The target is a tail assembly chaperone from an Alphaproteobacteria bacterium.

Target sequence: MRASQFFSRQKHEEGIKVFLPLPNGTDTTEFVILQGRDSAAFRKAQAAYRDRKFAAAVGEKKESFDSELEGIKLTASAIKSWSLEEPFTQEAAVELLSNAPYLLDKLDEAMVDNSRFFPVEE

Starting minibinder sequence: DKESLEKLERRIEKVYREYKRELKELRKEAKNEKNSRRRRRRLFFEVLLAEDFLEQMKKYLEEIKKLKAQ

Modelled complex:
Amino acid sequence: MRASQFFSRQKHEEGIKVFLPLPNGTDTTEFVILQGRDSAAFRKAQAAYRDRKFAAAVGEKKESFDSELEGIKLTASAIKSWSLEEPFTQEAAVELLSNAPYLLDKLDEAMVDNSRFFPVEE
Amino acid sequence: DKESLEKLERRIEKVYREYKRELKELRKEAKNEKNSRRRRRRLFFEVLLAEDFLEQMKKYLEEIKKLKAQ
Repeated sequence: MRASQFFSRQKHEEGIKVFLPLPNGTDTTEFVILQGRDSAAFRKAQAAYRDRKFAAAVGEKKESFDSELEGIKLTASAIKSWSLEEPFTQEAAVELLSNAPYLLDKLDEAMVDNSRFFPVEE
Repeated sequence: DKESLEKLERRIEKVYREYKRELKELRKEAKNEKNSRRRRRRLFFEVLLAEDFLEQMKKYLEEIKKLKAQ
């Protein structure tokens, strides 16, 4: 097999389309473009998340680490764009996920599902 | 100084042991077939974050030991 068959970064950078159902489960045509864990944006955000968690755990100042908010920010960092009417910004994505935990769960599940990033062709 | 480094090392070691114990339980839950597939995948995501954090703490402890040897 060729080494290039094992490459993951490009597909993770391109991302996948993840459709957003309404809270009642109704399908929509709205989506986000979600990057994978090997993308530069996510790896950078993960390193920052790790550093802030460390500083909070062992730092001399007892600053809180809001694990829920920090996790939301981390998942939002993997969103590249969306179809929603609001202009895409990281702040808008954090607001969405903060107010829609079921979407946060859906995106976390999608991010670890490599079959989404590397679909088998028929 | 060495006294300050030893206090920092002990604090990091305590946090490391606590998180390692929690990671062990989190891994069990991520593989627990009584949990839904969606929940297991979400828990797996949390396992990956915890493993990355613990690996970095190991690196910090190694660096502290080098500084103490100077």

Nothing was tested in the laboratory, and every structure and effect on binding described here is a model's prediction.

## Trial 1: L49Y

In the binder's second helix, L49 lay against Q46 and L74 of the target. Predicted affinity for the L49Y variant fell sharply, and the starting design remained the parent sequence. The variant could not be placed on the target with confidence. A tyrosine ring, larger and more polar than leucine, may not have fitted this site.

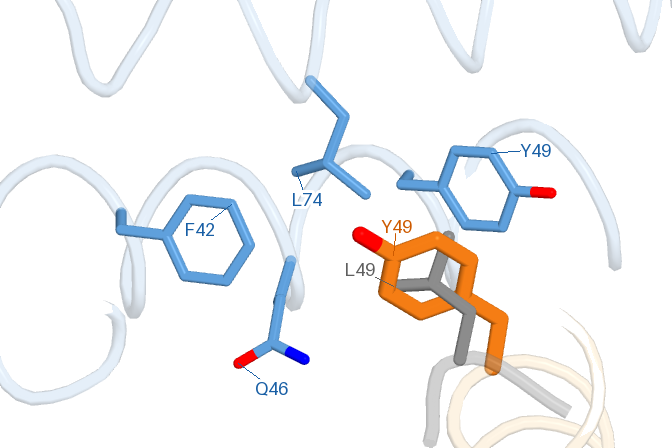
L49Y beside target F42, Q46, Y49 and L74, with the old side chain in gray, the new one in orange and target residues in blue. In every panel, a dashed line is a polar contact in that particular model; a bond that most other predictions lack is treated as absent in the text.

## Trial 2: Y19Q+R41L+F45N+Q56W

Y19, in the first helix, rested on target K53. In the second, R41 met target E109 and formed a salt bridge with D113, F45 nestled among target F42, D108, M111 and V112, and Q56 hydrogen-bonded to target R50. Together, the mutations pushed predicted binding downward and were dropped.

W56 reached target F54, but L41 kept only E109, Q19 and N45 made glancing contacts, and binder F44 and L48 lost their partners. Putting a small amide in a largely hydrophobic site made F45N a plausible cause, though it was not isolated.

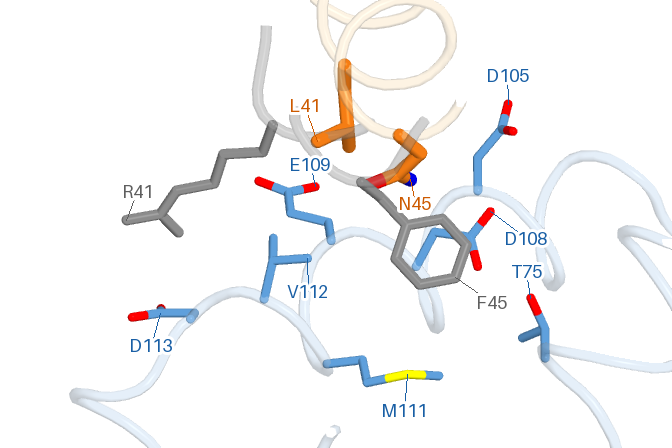
F45N and R41L with target D108, E109, M111, V112 and D113.

## Trial 3: R42H

R42, on the second helix, leaned against target D105. R42H likely made the binder neither tighter nor looser than the parent sequence, which was retained. The histidine hydrogen-bonded to target D105 and D108, and binder R38 reached D105, while binder Q56 lost its hydrogen bond to target R50. The gains and the loss may have cancelled.

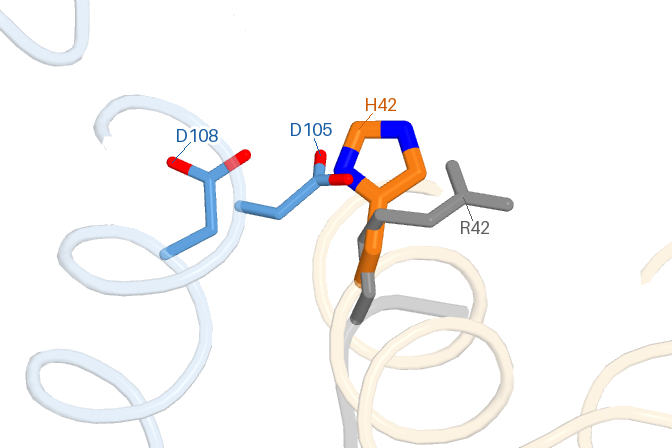
R42H with target D105 and D108.

## Trial 4: R42M+F45L+D52Q

These second-helix mutations replaced the arginine at target D105, the phenylalanine beside target M111 and V112, and D52, which touched target Q46 and paired with R50. Predicted affinity dropped steeply, and the set was discarded. No reliable complex emerged. Removing two charges that complemented the target while shrinking a hydrophobic anchor was probably too much at once.

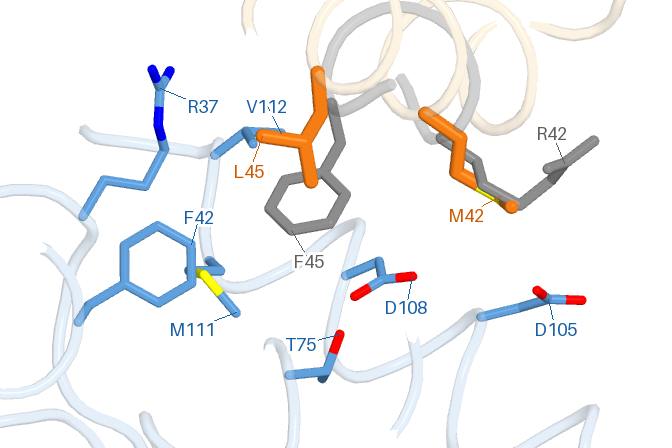
F45L and R42M with target F42, D105, D108, M111 and V112.

## Trial 5: Y60E

Toward the end of the second helix, Y60 lay on target F54. Y60E moved predicted binding essentially nowhere and was not kept. The glutamate still touched F54, and binder R11 picked up a contact with the target's own E60. An aromatic ring appeared unnecessary at this edge of the interface.

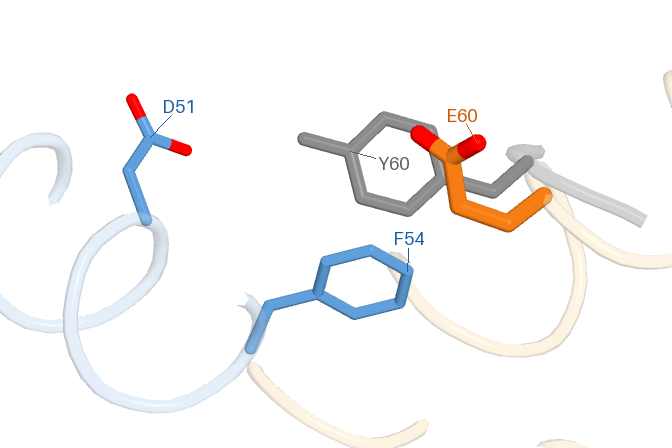
Y60E with target D51 and F54.

## Trial 6: V15A

V15, in the first helix, only brushed target A57 and V58. V15A was predicted to leave the binder about as tight as the parent sequence, which stood. Alanine brushed the same pair. Binder Y19 gained target A57, while binder Q56 lost its hydrogen bond and M57 its contact with target F54. The valine had probably contributed little.

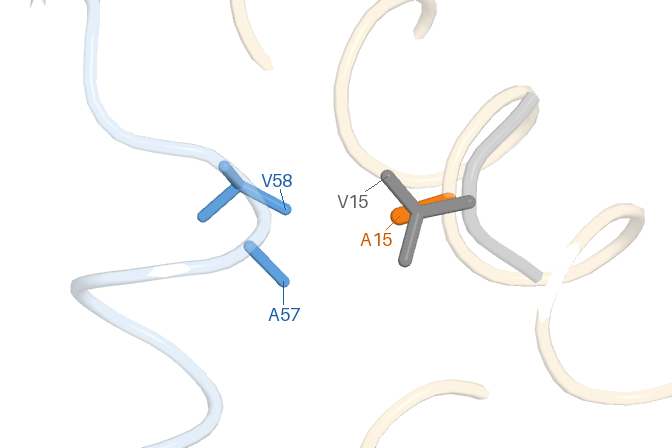
V15A with target A57 and V58.

## Trial 7: L8Y+R37K+R38K+L49F

On the first helix, L8 grazed target V58. On the second, R37 grazed target E109, R38 formed a salt bridge with it, and L49 sat against target Q46 and L74. Predicted affinity for this variant went far down, and it was set aside.

Its position on the target was uncertain. Both lysines preserved the positive charge, so suspicion fell on the ring at position 49, which echoed L49Y, although the other mutations could have contributed.

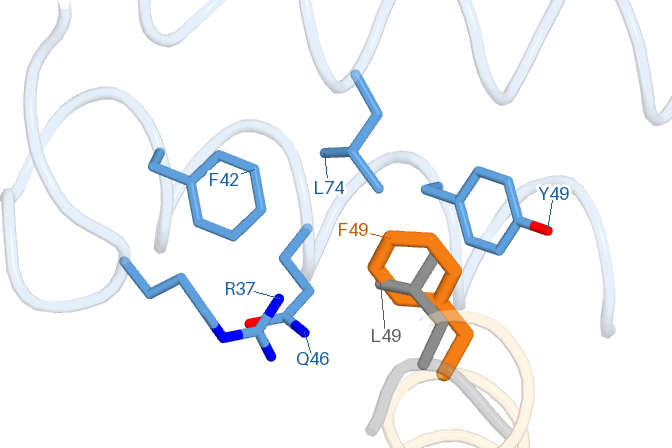
L49F with target F42, Q46, Y49 and L74.

## Trial 8: R41Y+D52N+F53D

In the second helix, R41 and D52 formed salt bridges with target D113 and R50, respectively, and F53 covered target K53 and F54. The combination drove predicted binding steeply downward and was rejected. The model found no convincing arrangement for the pair. Burying an aspartate against F54 would be costly, as might neutralizing the partner of R50, but the effects could not be separated.

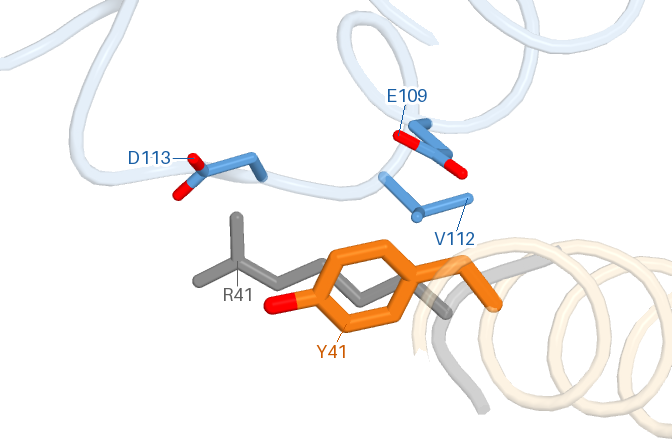
R41Y with target E109, V112 and D113.

## Trial 9: L8M+F45N+F53I+M57I

L8 skimmed target V58, F45 occupied the site by target M111 and V112, and F53 and M57 both pressed on target F54. The mutations likely made a much looser binder, so the parent sequence stayed. Again there was no trustworthy complex to inspect. Both phenylalanines in the middle of the second helix were gone, which probably removed much of the hydrophobic contact.

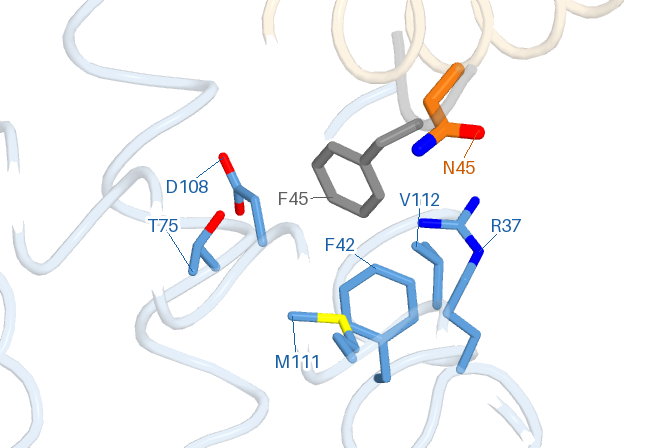
F45N with target F42, T75, D108, M111 and V112.

## Trial 10: R41G

R41 reached from the second helix to target E109 and D113, making a salt bridge with the latter. Predicted affinity for the R41G variant went up, and it became the parent sequence.

Glycine scarcely touched target E109 and V112. Binder R38 gained target D105, but binder D52 and Q56 each lost some contact with target R50. These changes did not explain the gain, and glycine usually destabilizes a helix. Removing the side chain may have let the helix settle differently against the target.

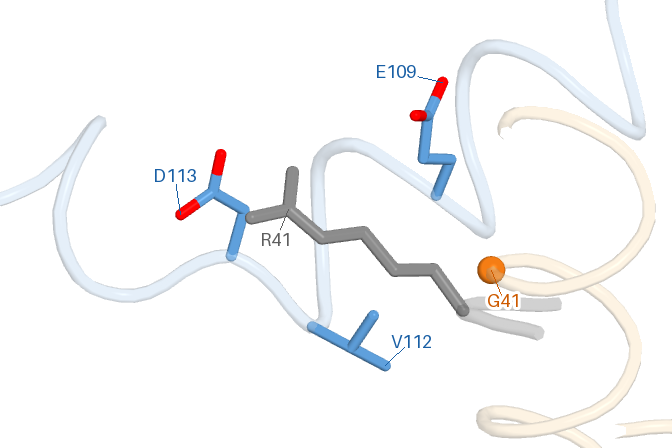
R41G with target E109, V112 and D113.

## Trial 11: R39M+R42M+F45L

Along the second helix, R39 had no lasting partner, R42 now formed salt bridges with target D105 and D108, and F45 touched target F42, D108, M111 and V112. The mutations pushed predicted binding downward and were not carried forward.

M39 stayed free, M42 hardly reached the aspartates, and L45 kept only D108 and V112. Methionine offered the acidic patch no strong polar partner, and leucine seemed too small to fill the phenylalanine's site; either could have accounted for the decline.

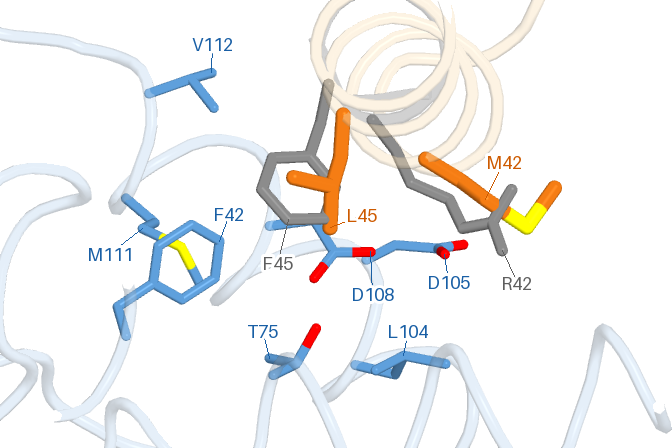
F45L and R42M with target F42, D105, D108, M111 and V112.

## Trial 12: R37K+R42H+M57A

Near the start of the second helix, binder R37 skimmed target E109 and R42 paired with target D105 and D108. Farther along, M57 lay on target F54. This set likely made a much tighter binder, and it became the parent sequence.

K37 formed a salt bridge with E109, H42 rested on D105 and hydrogen-bonded to D108, and the new alanine only grazed F54. Lysine and histidine may together have fitted the acidic surface better than two arginines. R42H alone had been neutral in the starting design, so any benefit from it probably depended on its surroundings.

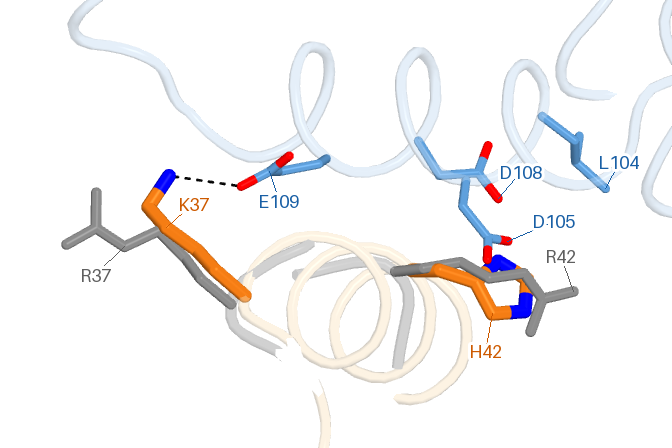
R42H and R37K with target D105, D108 and E109.

## Trial 13: I12V+L48Q+L49K+D52E

I12, in the first helix, touched target F54 and V58. In the second, L48 lay on target loop residue R37, L49 on target Q46, Y49 and L74, and D52 paired with target R50. Predicted affinity fell a long way, and the parent sequence was kept.

V12 preserved its contacts. Q48 hydrogen-bonded to target R37, K49 still met Y49 and L74, and E52 bonded to Q46 instead of R50. The new hydrogen bonds apparently could not repay a lost salt bridge and a charge placed against hydrophobic side chains.

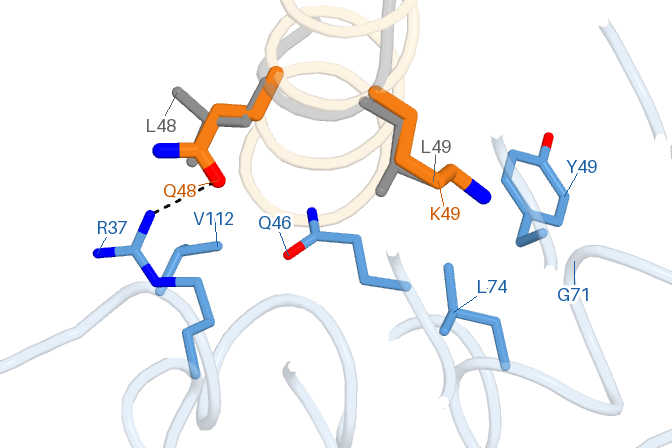
L49K and L48Q with target R37, Q46, Y49 and L74.

## Trial 14: L8Q+R11I+F44L

On the first helix, L8 grazed target V58 and R11 rested on it; on the second, F44 touched target V112. The mutations left predicted binding about where it was and were not adopted. Q8 had no stable partner, while I11 and L44 maintained the old contacts. Binder I12 lost V58, and Y19 gained target A57. These peripheral positions seemed to tolerate quite different side chains.

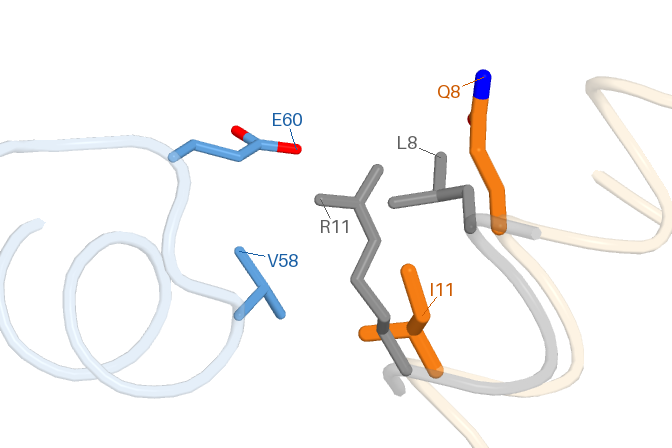
R11I and L8Q with target V58 and E60.

## Trial 15: I12V+Y19E+Q56H+K59R

In the first helix, I12 met target F54 and V58, and Y19 lay on target K53. In the second, Q56 touched target R50, while K59 made no sustained contact. The variant was likely a tighter binder and took over as the parent sequence.

V12 kept both partners and R59 stayed free. E19 formed a salt bridge with K53, H56 spanned R50 and F54, and the binder's unchanged R39 paired with target D105. Better charge matching and the added ring contact were plausible reasons, though no mutation was tried alone.

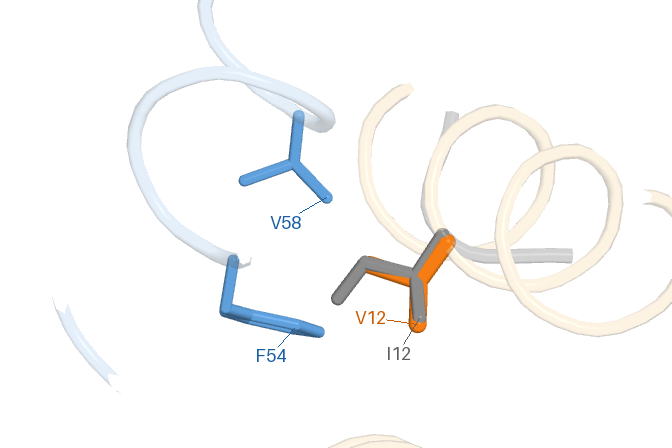
I12V with target F54 and V58.

## Trial 16: F45I+L48I+L49P

At the center of the second helix, F45 sat among target F42, D108, M111 and V112, L48 touched target R37 and V112, and L49 met target Q46, Y49 and L74. Predicted affinity for the variant plunged, and it was discarded.

I45 lost F42, I48 lost V112, and P49 retained only Y49. Binder R39 and H42 also let go of target D105. Proline cannot donate a backbone hydrogen bond and may have distorted the helix, compounding the poorer fit of the isoleucines.

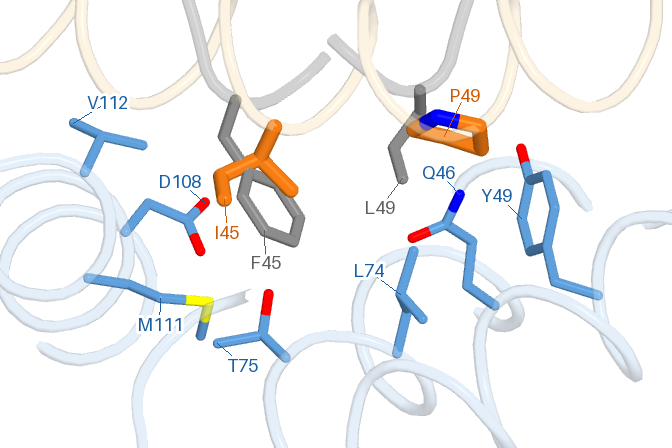
F45I and L49P with target Q46, Y49, L74, M111 and V112.

## Trial 17: L8Y+F44K+Y60T

L8, in the first helix, had no regular partner by now, while F44 and Y60 in the second touched target V112 and F54, respectively. The set shifted predicted binding neither way, and the parent sequence remained.

Y8 reached target V58, and K44 and T60 held the old contacts, although binder A57 lost its contact with F54. The tolerance of polar replacements suggested that neither original ring was a deeply buried anchor.

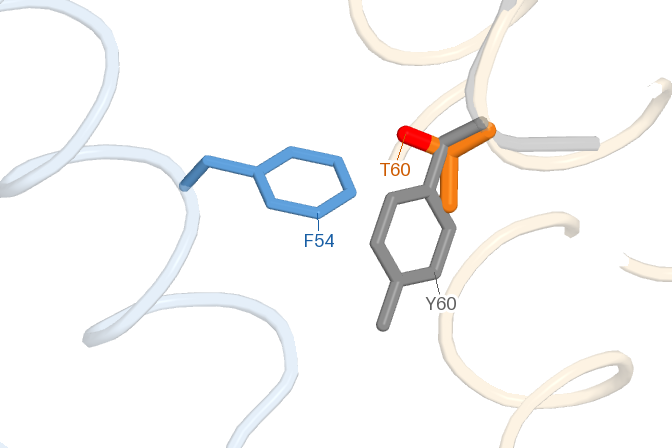
Y60T with target F54.

## Trial 18: H42R

H42, on the second helix, rested on target D105 and hydrogen-bonded to D108. Restoring arginine likely made the binder looser than the parent sequence, so histidine stayed.

R42 formed salt bridges with both aspartates, but binder R39 lost its own with D105. The two arginines may have competed for one acidic patch. That would also fit the neutral exchange in trial 3, when R39 had no such bridge to lose.

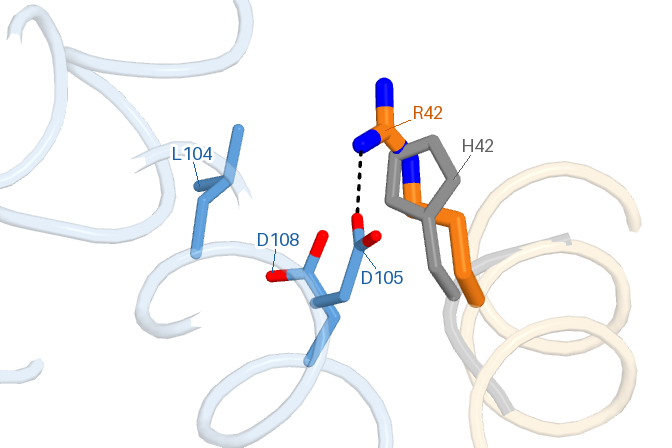
H42R with target L104, D105 and D108.

## Trial 19: N35V+R39F+H42K+Y60T

N35 lay in a binder loop without a steady partner. On the second helix, R39 paired with target D105, H42 met target D105 and D108, and Y60 touched target F54. Predicted affinity went down, and the mutations were dropped.

V35 and F39 made no lasting contacts, T60 kept F54, and K42 bridged both aspartates. Binder R59 also came near the like-charged target R50. As with H42R, salt bridges from position 42 apparently did not make up for losing the R39 and H42 arrangement, though the other changes may have mattered.

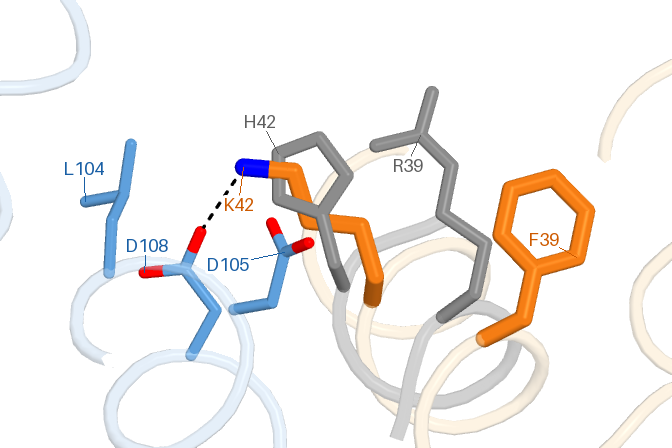
H42K and R39F with target L104, D105 and D108.

## What the predictions favor

The best design came from trial 15 and carried I12V+Y19E+R37K+R41G+R42H+Q56H+M57A+K59R. It formed a confidently modelled interface and was predicted to bind far better than the starting design.

Final sequence: DKESLEKLERRVEKVYREEKRELKELRKEAKNEKNSKRRRGHLFFEVLLAEDFLEHAKRYLEEIKKLKAQ

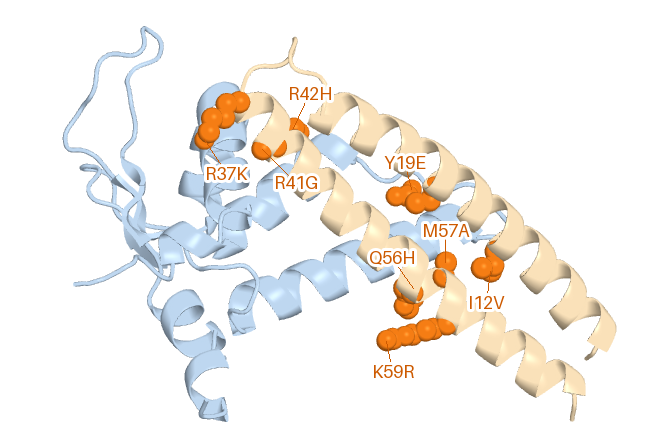
The whole final complex, with the target in pale blue, the binder in pale orange and side chains that differ from the start as orange spheres.

The predictions favor a hydrophobic core on the binder's second helix: F45 against target F42, M111 and V112, L48 against target R37 and V112, L49 against target Q46, Y49 and L74, and F53 against target K53 and F54. Every variant that altered this core fared worse, although only L49Y was tried alone.

Around the core, they favor complementary polar groups. Binder K37 and R39 pair with target E109 and D105, and a compact histidine at 42 bonds to target D108. Binder E19 and D52 answer target K53 and R50, with H56 lying across R50 and F54. Glycine was preferred to arginine at 41, for reasons the contacts leave open. Binder positions 8, 11, 15, 44 and 60 appear permissive.

The models argue against rings, charges or proline at binder position 49, smaller or polar side chains at 45 and 53, giving up the aspartate at 52, and a long cation at 42 once R39 holds target D105.